# Substitutions in a nanobody against an AlpA family regulator

The nanobody studied here covers a helical face and an adjoining loop of an AlpA family transcriptional regulator from *Ruminobacter amylophilus*. The helical face offers a tyrosine, several isoleucines and two arginines, while the loop exposes backbone groups for hydrogen bonding.

Target sequence, possibly one domain of the protein: MENINTGIGNIVTVNGKRYRVIFEEIKDEHLKRLLSIKEVCSIYGIPRTKIYNMIRTHAFPEGAVVKMEGRATKFNAEIVNDFFVNEY

Starting nanobody: QVKLEESGGGLVQAGGSLRLSCAASGSTSDLFYMGWFRQAPGKEREFVADISVSGGTTYYADSVKGRFTIYRDNYKNTVYLQMNSLKPEDTAVYYCNAVTDEDLIDYWGQGTQVTVSS

A model of the two together, with the target as the first chain:
């Protein structure tokens, strides 16, 4: 993130051009769009058992699978999409 | 909530056998897989074996294939890990794991120590 050099409009200069930078507070859930296993299965047409097999064998890229004890397993939408669209 | 209680760990000489047990209680009707992970000192927790609740399908880590057998008691929500031909490298805390069907929620036991002496 580049420095803001005015008190009005958060203007930055890049290659001699000026840009207005807009900052919006992003909550943690908005920094990472997370998909449920149901959504992953539906979007990519992959059976639930295959998704689980990929989790257990560490076939997903780093950061793709988000696990917290006692909570639903979630998937990083960007990482999973790049994986299934470009690499899978 | 699902509670998992492990038993059967202990000290055994290399080449020996142990059987681990894990009993599940609580809201167990939504379970998808039950199984075992292990963690040696200074290492990350690693998968050992699991079994599907509905179909009895098993999967094993390569390091234990042919030596370990996982099976389930259909009447008790209990899984067993028969560990044969134990090696010092199998020394770890073994954790029972259960995974729910809909959301893949993980539940973990407290762990049972397995120590294989040479």
């Amino acid at each position: 993130m580049e420095n803001i050099n005015t008190g009005i409009g958060n203007i930055v200069t890049v290659n001699g051009k000026r840009y207005r930078v807009i900052f919006e507070e992003i909550k943690d859930e908005h920094l990472k769009r997370l998909l449920s296993i149901k959504e992953v299965c539906s979007i990519y047409g992959i059976p639930r058992t295959k998704i689980y097999n990929m989790i257990r064998t560490h076939a997903f890229p780093e950061g793709a699978v988000v696990k917290m004890e006692g909570r639903a397993t979630k998937f990083n939408a960007e990482i999973v999409n790049d994986f299934f669209v470009n690499e899978y | 909530q699902v509670k998992l209680e492990e038993s059967g760990g202990g000290l055994v000489q290399a080449g020996g056998s142990l059987r681990l047990s894990c009993a599940a209680s609580g809201s167990t009707s939504d379970l998808f897989y039950m199984g075992w992970f292990r963690q040696a000192p200074g290492k990350e927790r690693e998968f050992v074996a699991d079994i599907s609740v509905s179909g009895g399908t098993t999967y094993y880590a390569d390091s234990v294939k042919g030596r370990f057998t996982i099976y389930r008691d259909n009447y008790k929500n209990t899984v067993y890990l028969q560990m044969n031909s134990l090696k010092p490298e199998d020394t770890a805390v073994y954790y029972c794991n259960a995974v729910t069907d809909e959301d893949l929620i993980d539940y973990w036991g407290q762990g049972t120590q397995v120590t294989v002496s040479s």

Numbering is sequential along each chain and follows no antibody scheme. Initially, the binder's CDR1 and CDR2 gather around target Y52 and R56, and its CDR3 runs from target R48 to the loop spanning K67 to T73. Each trial alters the incumbent, the best design so far, and is compared with it. All structures and outcomes come from computational prediction, and none from experiment.

## Trial 1: F32I

F32I in CDR1 reduces predicted binding. The original phenylalanine rests against target R48, T49 and Y52, whereas the variant cannot be placed reliably on the target. A shorter, branched side chain may be a poor replacement for a flat ring here.

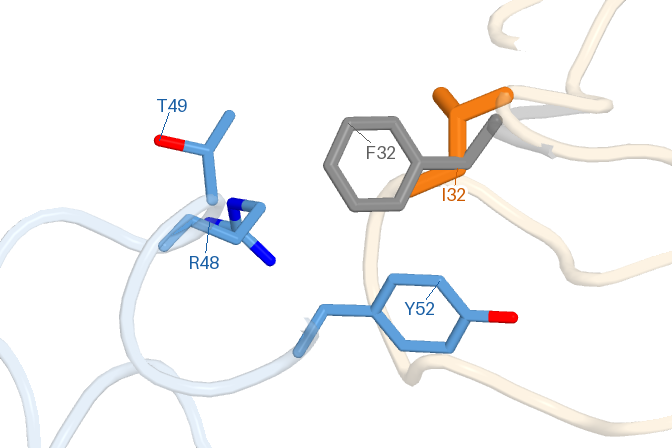
F32I laid onto the earlier design's pose near R48, T49 and Y52, with the old side chain gray, the new one orange and target residues blue. Each close-up shows one of several predicted models, with close polar atoms joined by dashes; a bond that most other predictions lack is treated as absent in the text.

## Trial 2: I105Y

With I105Y in CDR3, predicted binding is essentially unchanged. Tyrosine lies along target G70, R71 and A72 just as isoleucine does, although the binder's framework residue W108 loses contact with target E69. The loop seems to accommodate the ring without rewarding it, and isoleucine stays.

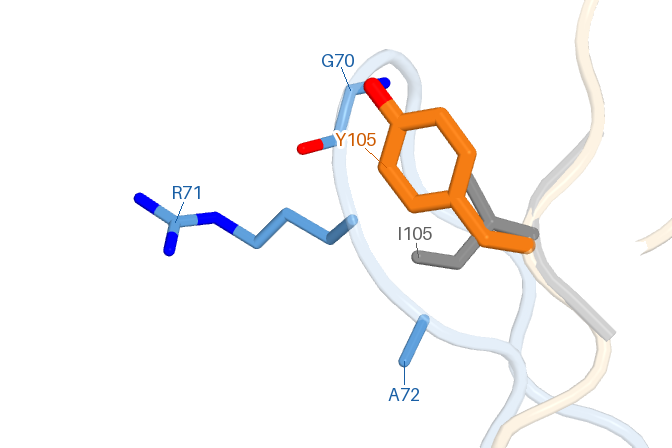
I105Y beside target G70, R71 and A72.

## Trial 3: L104I

L104I in CDR3 is disfavored by the calculation. Leucine touches target I37 and shares a hydrogen bond with T73 through its backbone; its isomer yields no dependable model of the complex. Since size and hydrophobicity are preserved, branching next to the backbone is the likely difficulty.

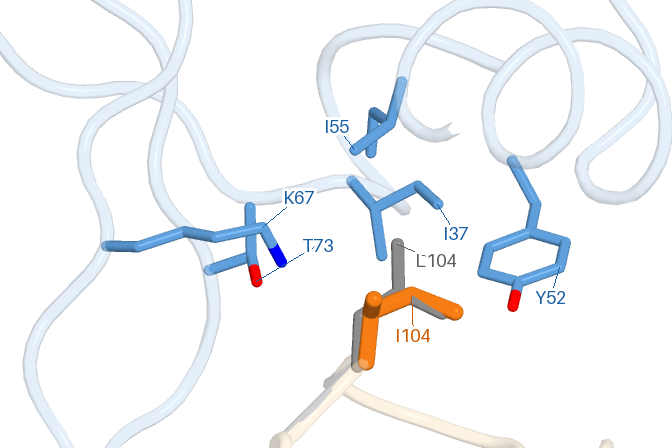
L104I with target I37, Y52, I55, K67 and T73.

## Trial 4: F32Y

Predicted binding is weaker with F32Y. The substitution adds only a hydroxyl to the ring that meets target R48, T49 and Y52, yet the binder's placement becomes uncertain. Keeping an aromatic ring is apparently not sufficient.

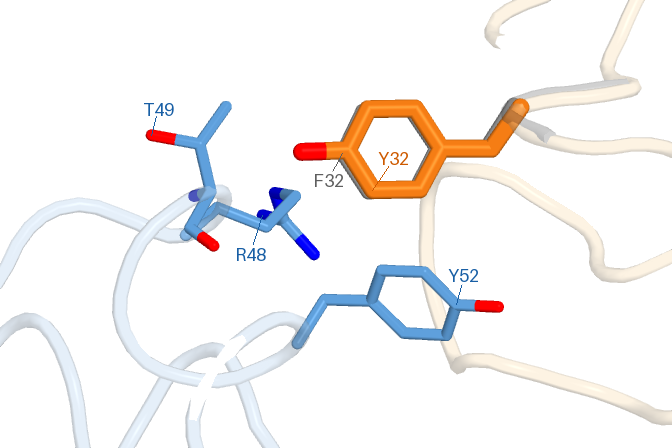
F32Y near target R48, T49 and Y52.

## Trial 5: D50I

D50I in CDR2 sharply reduces predicted binding. The aspartate hydrogen-bonds to target Y52 and lies against R56, forming a salt bridge with it. Isoleucine can supply neither polar interaction, which plausibly explains why no convincing complex emerges.

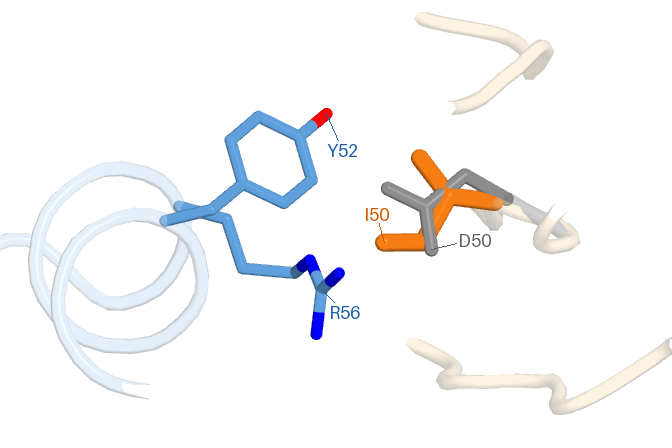
D50I laid onto the earlier design's pose, with target Y52 and R56.

## Trial 6: L104F

L104F improves predicted binding. Phenylalanine keeps leucine's contact with target I37 and the backbone hydrogen bond to T73, and also reaches R48, I51, Y52 and I55. The larger ring appears to fill a mostly hydrophobic pocket that leucine only partly occupies. This variant becomes the incumbent.

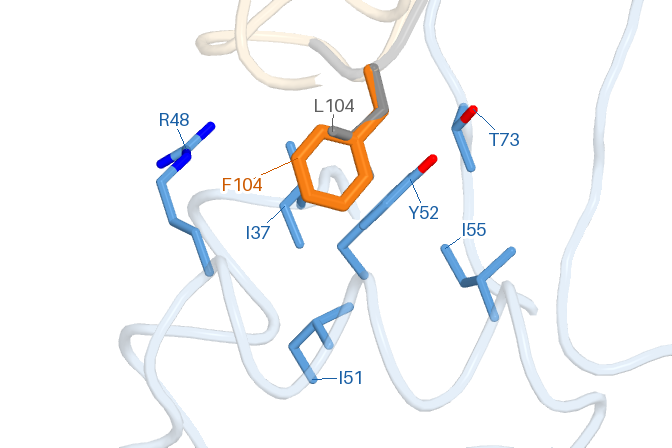
L104F among target I37, R48, I51, Y52, I55 and T73.

## Trial 7: D101R

Predicted binding is much stronger with D101R in CDR3. Aspartate forms both a salt bridge and a backbone hydrogen bond with target R48, and arginine retains only the latter. These contacts do not explain the gain, since an attractive charge pair gives way to like charges. A modelled salt bridge is thus not always worth preserving, and R101 joins F104 in the incumbent.

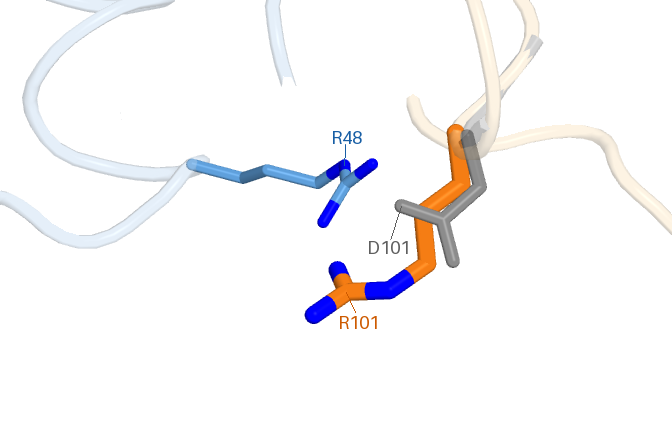
D101R next to target R48.

## Trial 8: D103M

D103M in CDR3 makes no appreciable difference to predicted binding. Methionine, like aspartate, touches target A72 and pairs its backbone with that of T73, an interaction that needs no particular side chain. Binder F104 gains its own hydrogen bond to the T73 backbone, but the incumbent stands.

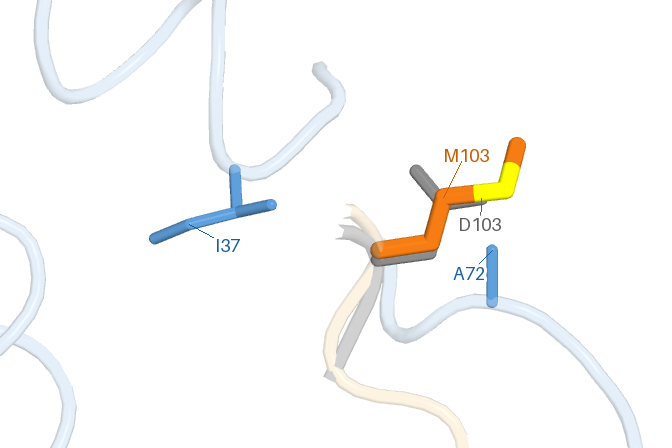
D103M with target I37 and A72.

## Trial 9: F104Y

The calculation strongly disfavors F104Y. Phenylalanine sits among target I37, R48, I51, Y52 and I55, but with tyrosine the binding arrangement is unresolved. The added hydroxyl may crowd the pocket or be buried without a hydrogen-bonding partner.

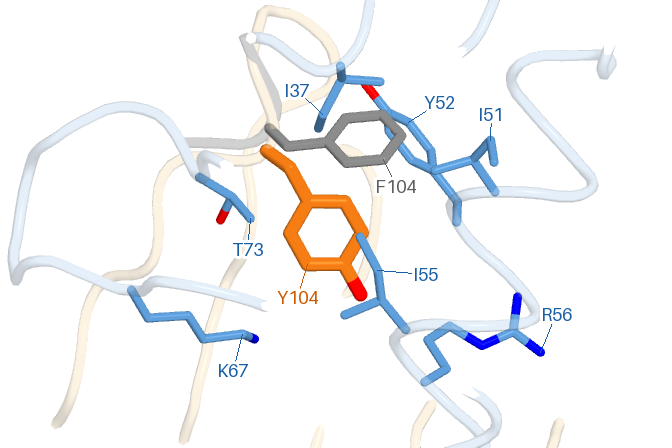
F104Y amid target residues including I37, I51, Y52 and I55.

## Trial 10: F32Y

F32Y, now made alongside R101 and F104, again weakens predicted binding. This time the complex is well defined: tyrosine keeps contact with target Y52 and hydrogen-bonds to T49, including its backbone, but loses phenylalanine's packing against R48 and T49. Binder D106 also regains a backbone hydrogen bond to target G70 seen in the starting design. The new polar contacts seem not to compensate for the lost packing.

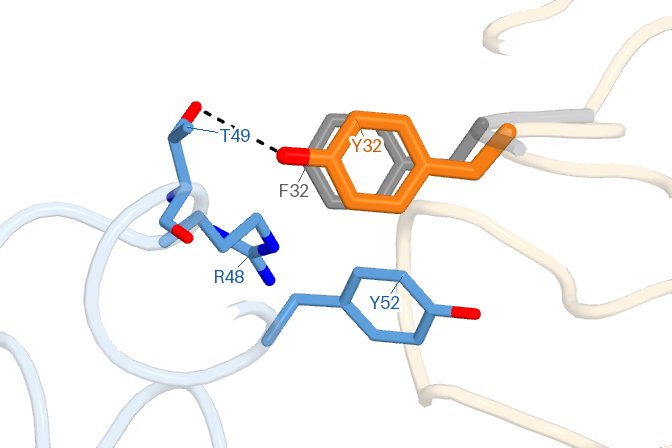
F32Y with target R48, T49 and Y52.

## Trial 11: Y33W

Y33W in CDR1 greatly reduces predicted binding. Tyrosine lies against target Y52, and tryptophan touches both Y52 and R56, so the contacts alone do not account for the loss. One possibility is that the bulkier ring crowds the region where binder D50 engages the same residues.

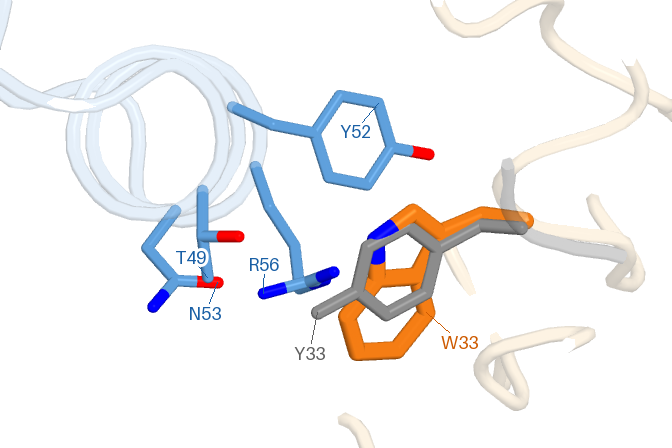
Y33W near target T49, Y52, N53 and R56.

## Trial 12: F32R

Predicted binding is far weaker with F32R. The phenyl ring against target R48, T49 and Y52 gives way to a flexible, charged chain, and no trustworthy complex results. Repulsion from R48 might contribute, but the losses with isoleucine and tyrosine suggest a broader preference for a flat, nonpolar ring.

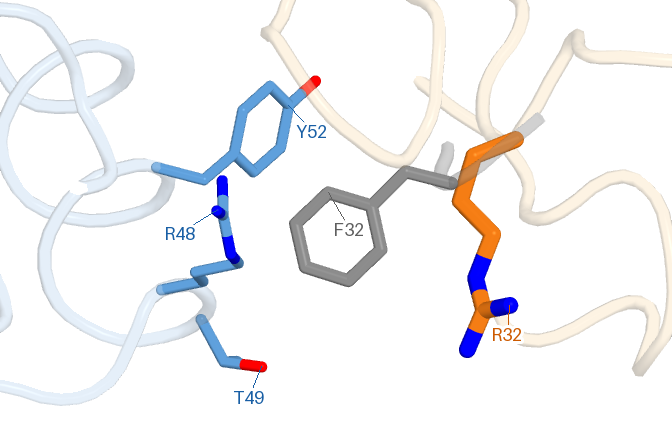
F32R beside target R48, T49 and Y52.

## Trial 13: E102D

E102D in CDR3 leaves predicted binding about the same. Both residues hydrogen-bond to target R48 through their backbone, so shortening the acidic side chain presumably costs little. Glutamate is retained.

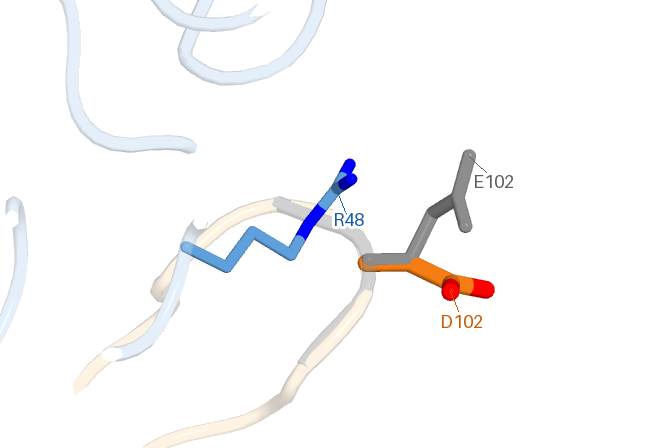
E102D next to target R48.

## Trial 14: V99I

V99I in CDR3 is favored by the calculation. Isoleucine, like valine, contacts target Y52, and binder F104 acquires a hydrogen bond to the T73 backbone. That bond also appears with D103M without benefit, so a closer fit of the extra carbon against Y52 may be the better explanation. I99 enters the incumbent alongside R101 and F104.

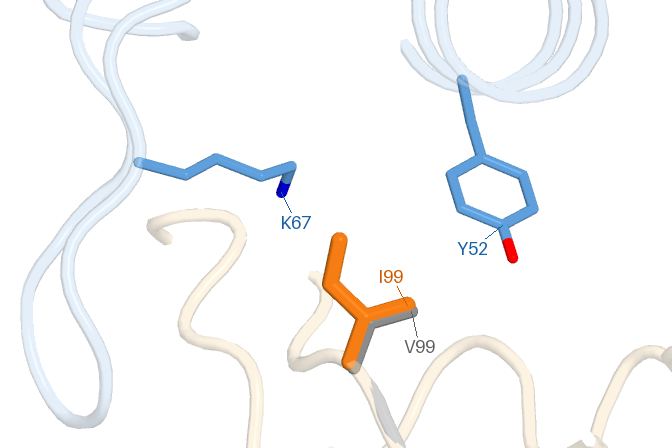
V99I with target Y52 and K67.

## Trial 15: F104M

With F104M, predicted binding is reduced. Methionine preserves the hydrogen bonds to target T73 and the contacts with I37 and Y52, but gives up those with R48, I51 and I55. Hydrophobicity alone seems insufficient, as the slender chain covers less of the pocket than the ring does.

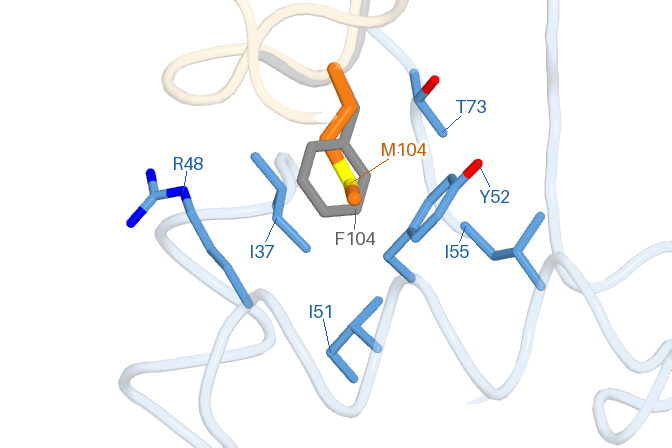
F104M among target I37, R48, I51, Y52, I55 and T73.

## Trial 16: D103R

Predicted binding is effectively unaltered by D103R. The contact with target A72 and the backbone pairing with T73 persist, although binder R101 no longer rests against target R48. Acidic, nonpolar and basic residues all perform similarly here, suggesting that the backbone does most of the work. Aspartate remains.

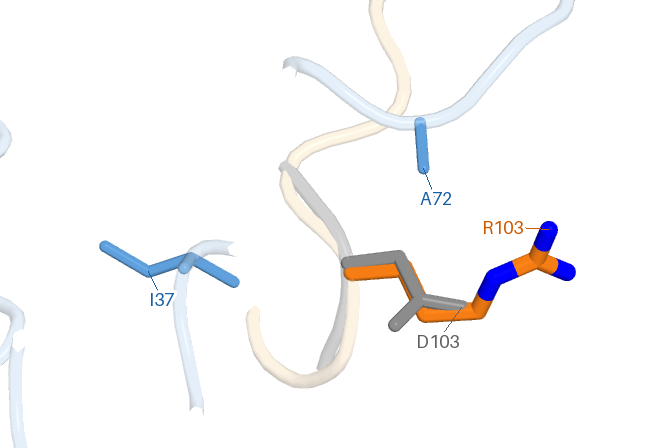
D103R with target I37 and A72.

## Trial 17: F104K

F104K makes predicted binding much weaker. The phenylalanine it replaces fills the pocket and bonds through its backbone to target T73, whereas the lysine variant finds no well-supported position on the target. Burying a positive charge among isoleucines and near R48 is probably costly.

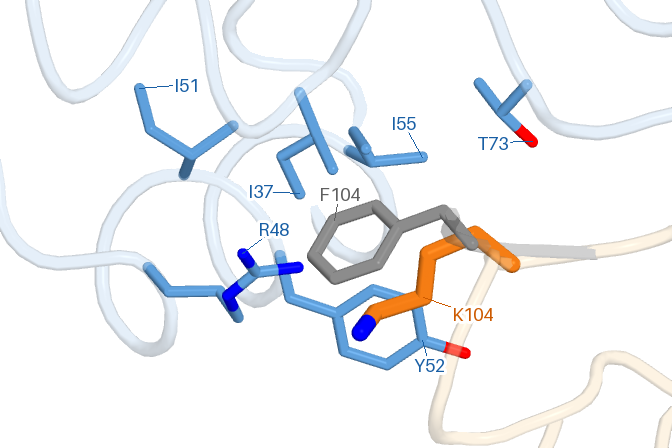
F104K with target I37, R48, I51, Y52, I55 and T73.

## The resulting design

The best design overall carries V99I+D101R+L104F. Its modelled interface is confidently defined, and its predicted binding is much stronger than that of the starting nanobody.

Final sequence: QVKLEESGGGLVQAGGSLRLSCAASGSTSDLFYMGWFRQAPGKEREFVADISVSGGTTYYADSVKGRFTIYRDNYKNTVYLQMNSLKPEDTAVYYCNAITREDFIDYWGQGTQVTVSS

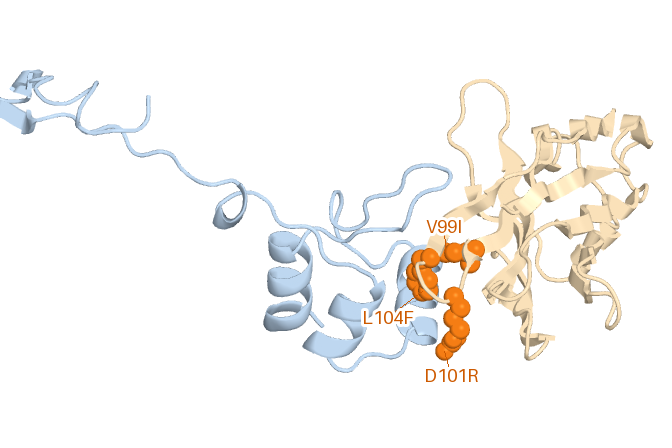
The whole final complex, with the target pale blue, the binder pale orange and the side chains that differ from the start as orange spheres.

## What the target wants from a binder

The predictions favor an interface built around target Y52 and the neighboring pocket lined by I37, R48, I51 and I55. Binder position 104 fills this pocket best with phenylalanine; methionine covers less of it, and branching near the backbone, a hydroxyl or a positive charge is disfavored. Around target Y52, the preferred binder residues are phenylalanine at 32, tyrosine rather than tryptophan at 33, and isoleucine rather than valine at 99. Binder D50, which links target Y52 and R56, is best kept acidic.

Near target R48, the calculation prefers arginine to aspartate at binder position 101, for reasons the contacts leave open. Binder positions 102 and 103 bond through their backbone to target R48 and T73, respectively, and tolerate the substitutions tried, as does 105 along the loop. The changes to avoid, by these predictions, are trading the packing of F32 or F104 for polar or charged groups, enlarging Y33, and making D50 nonpolar.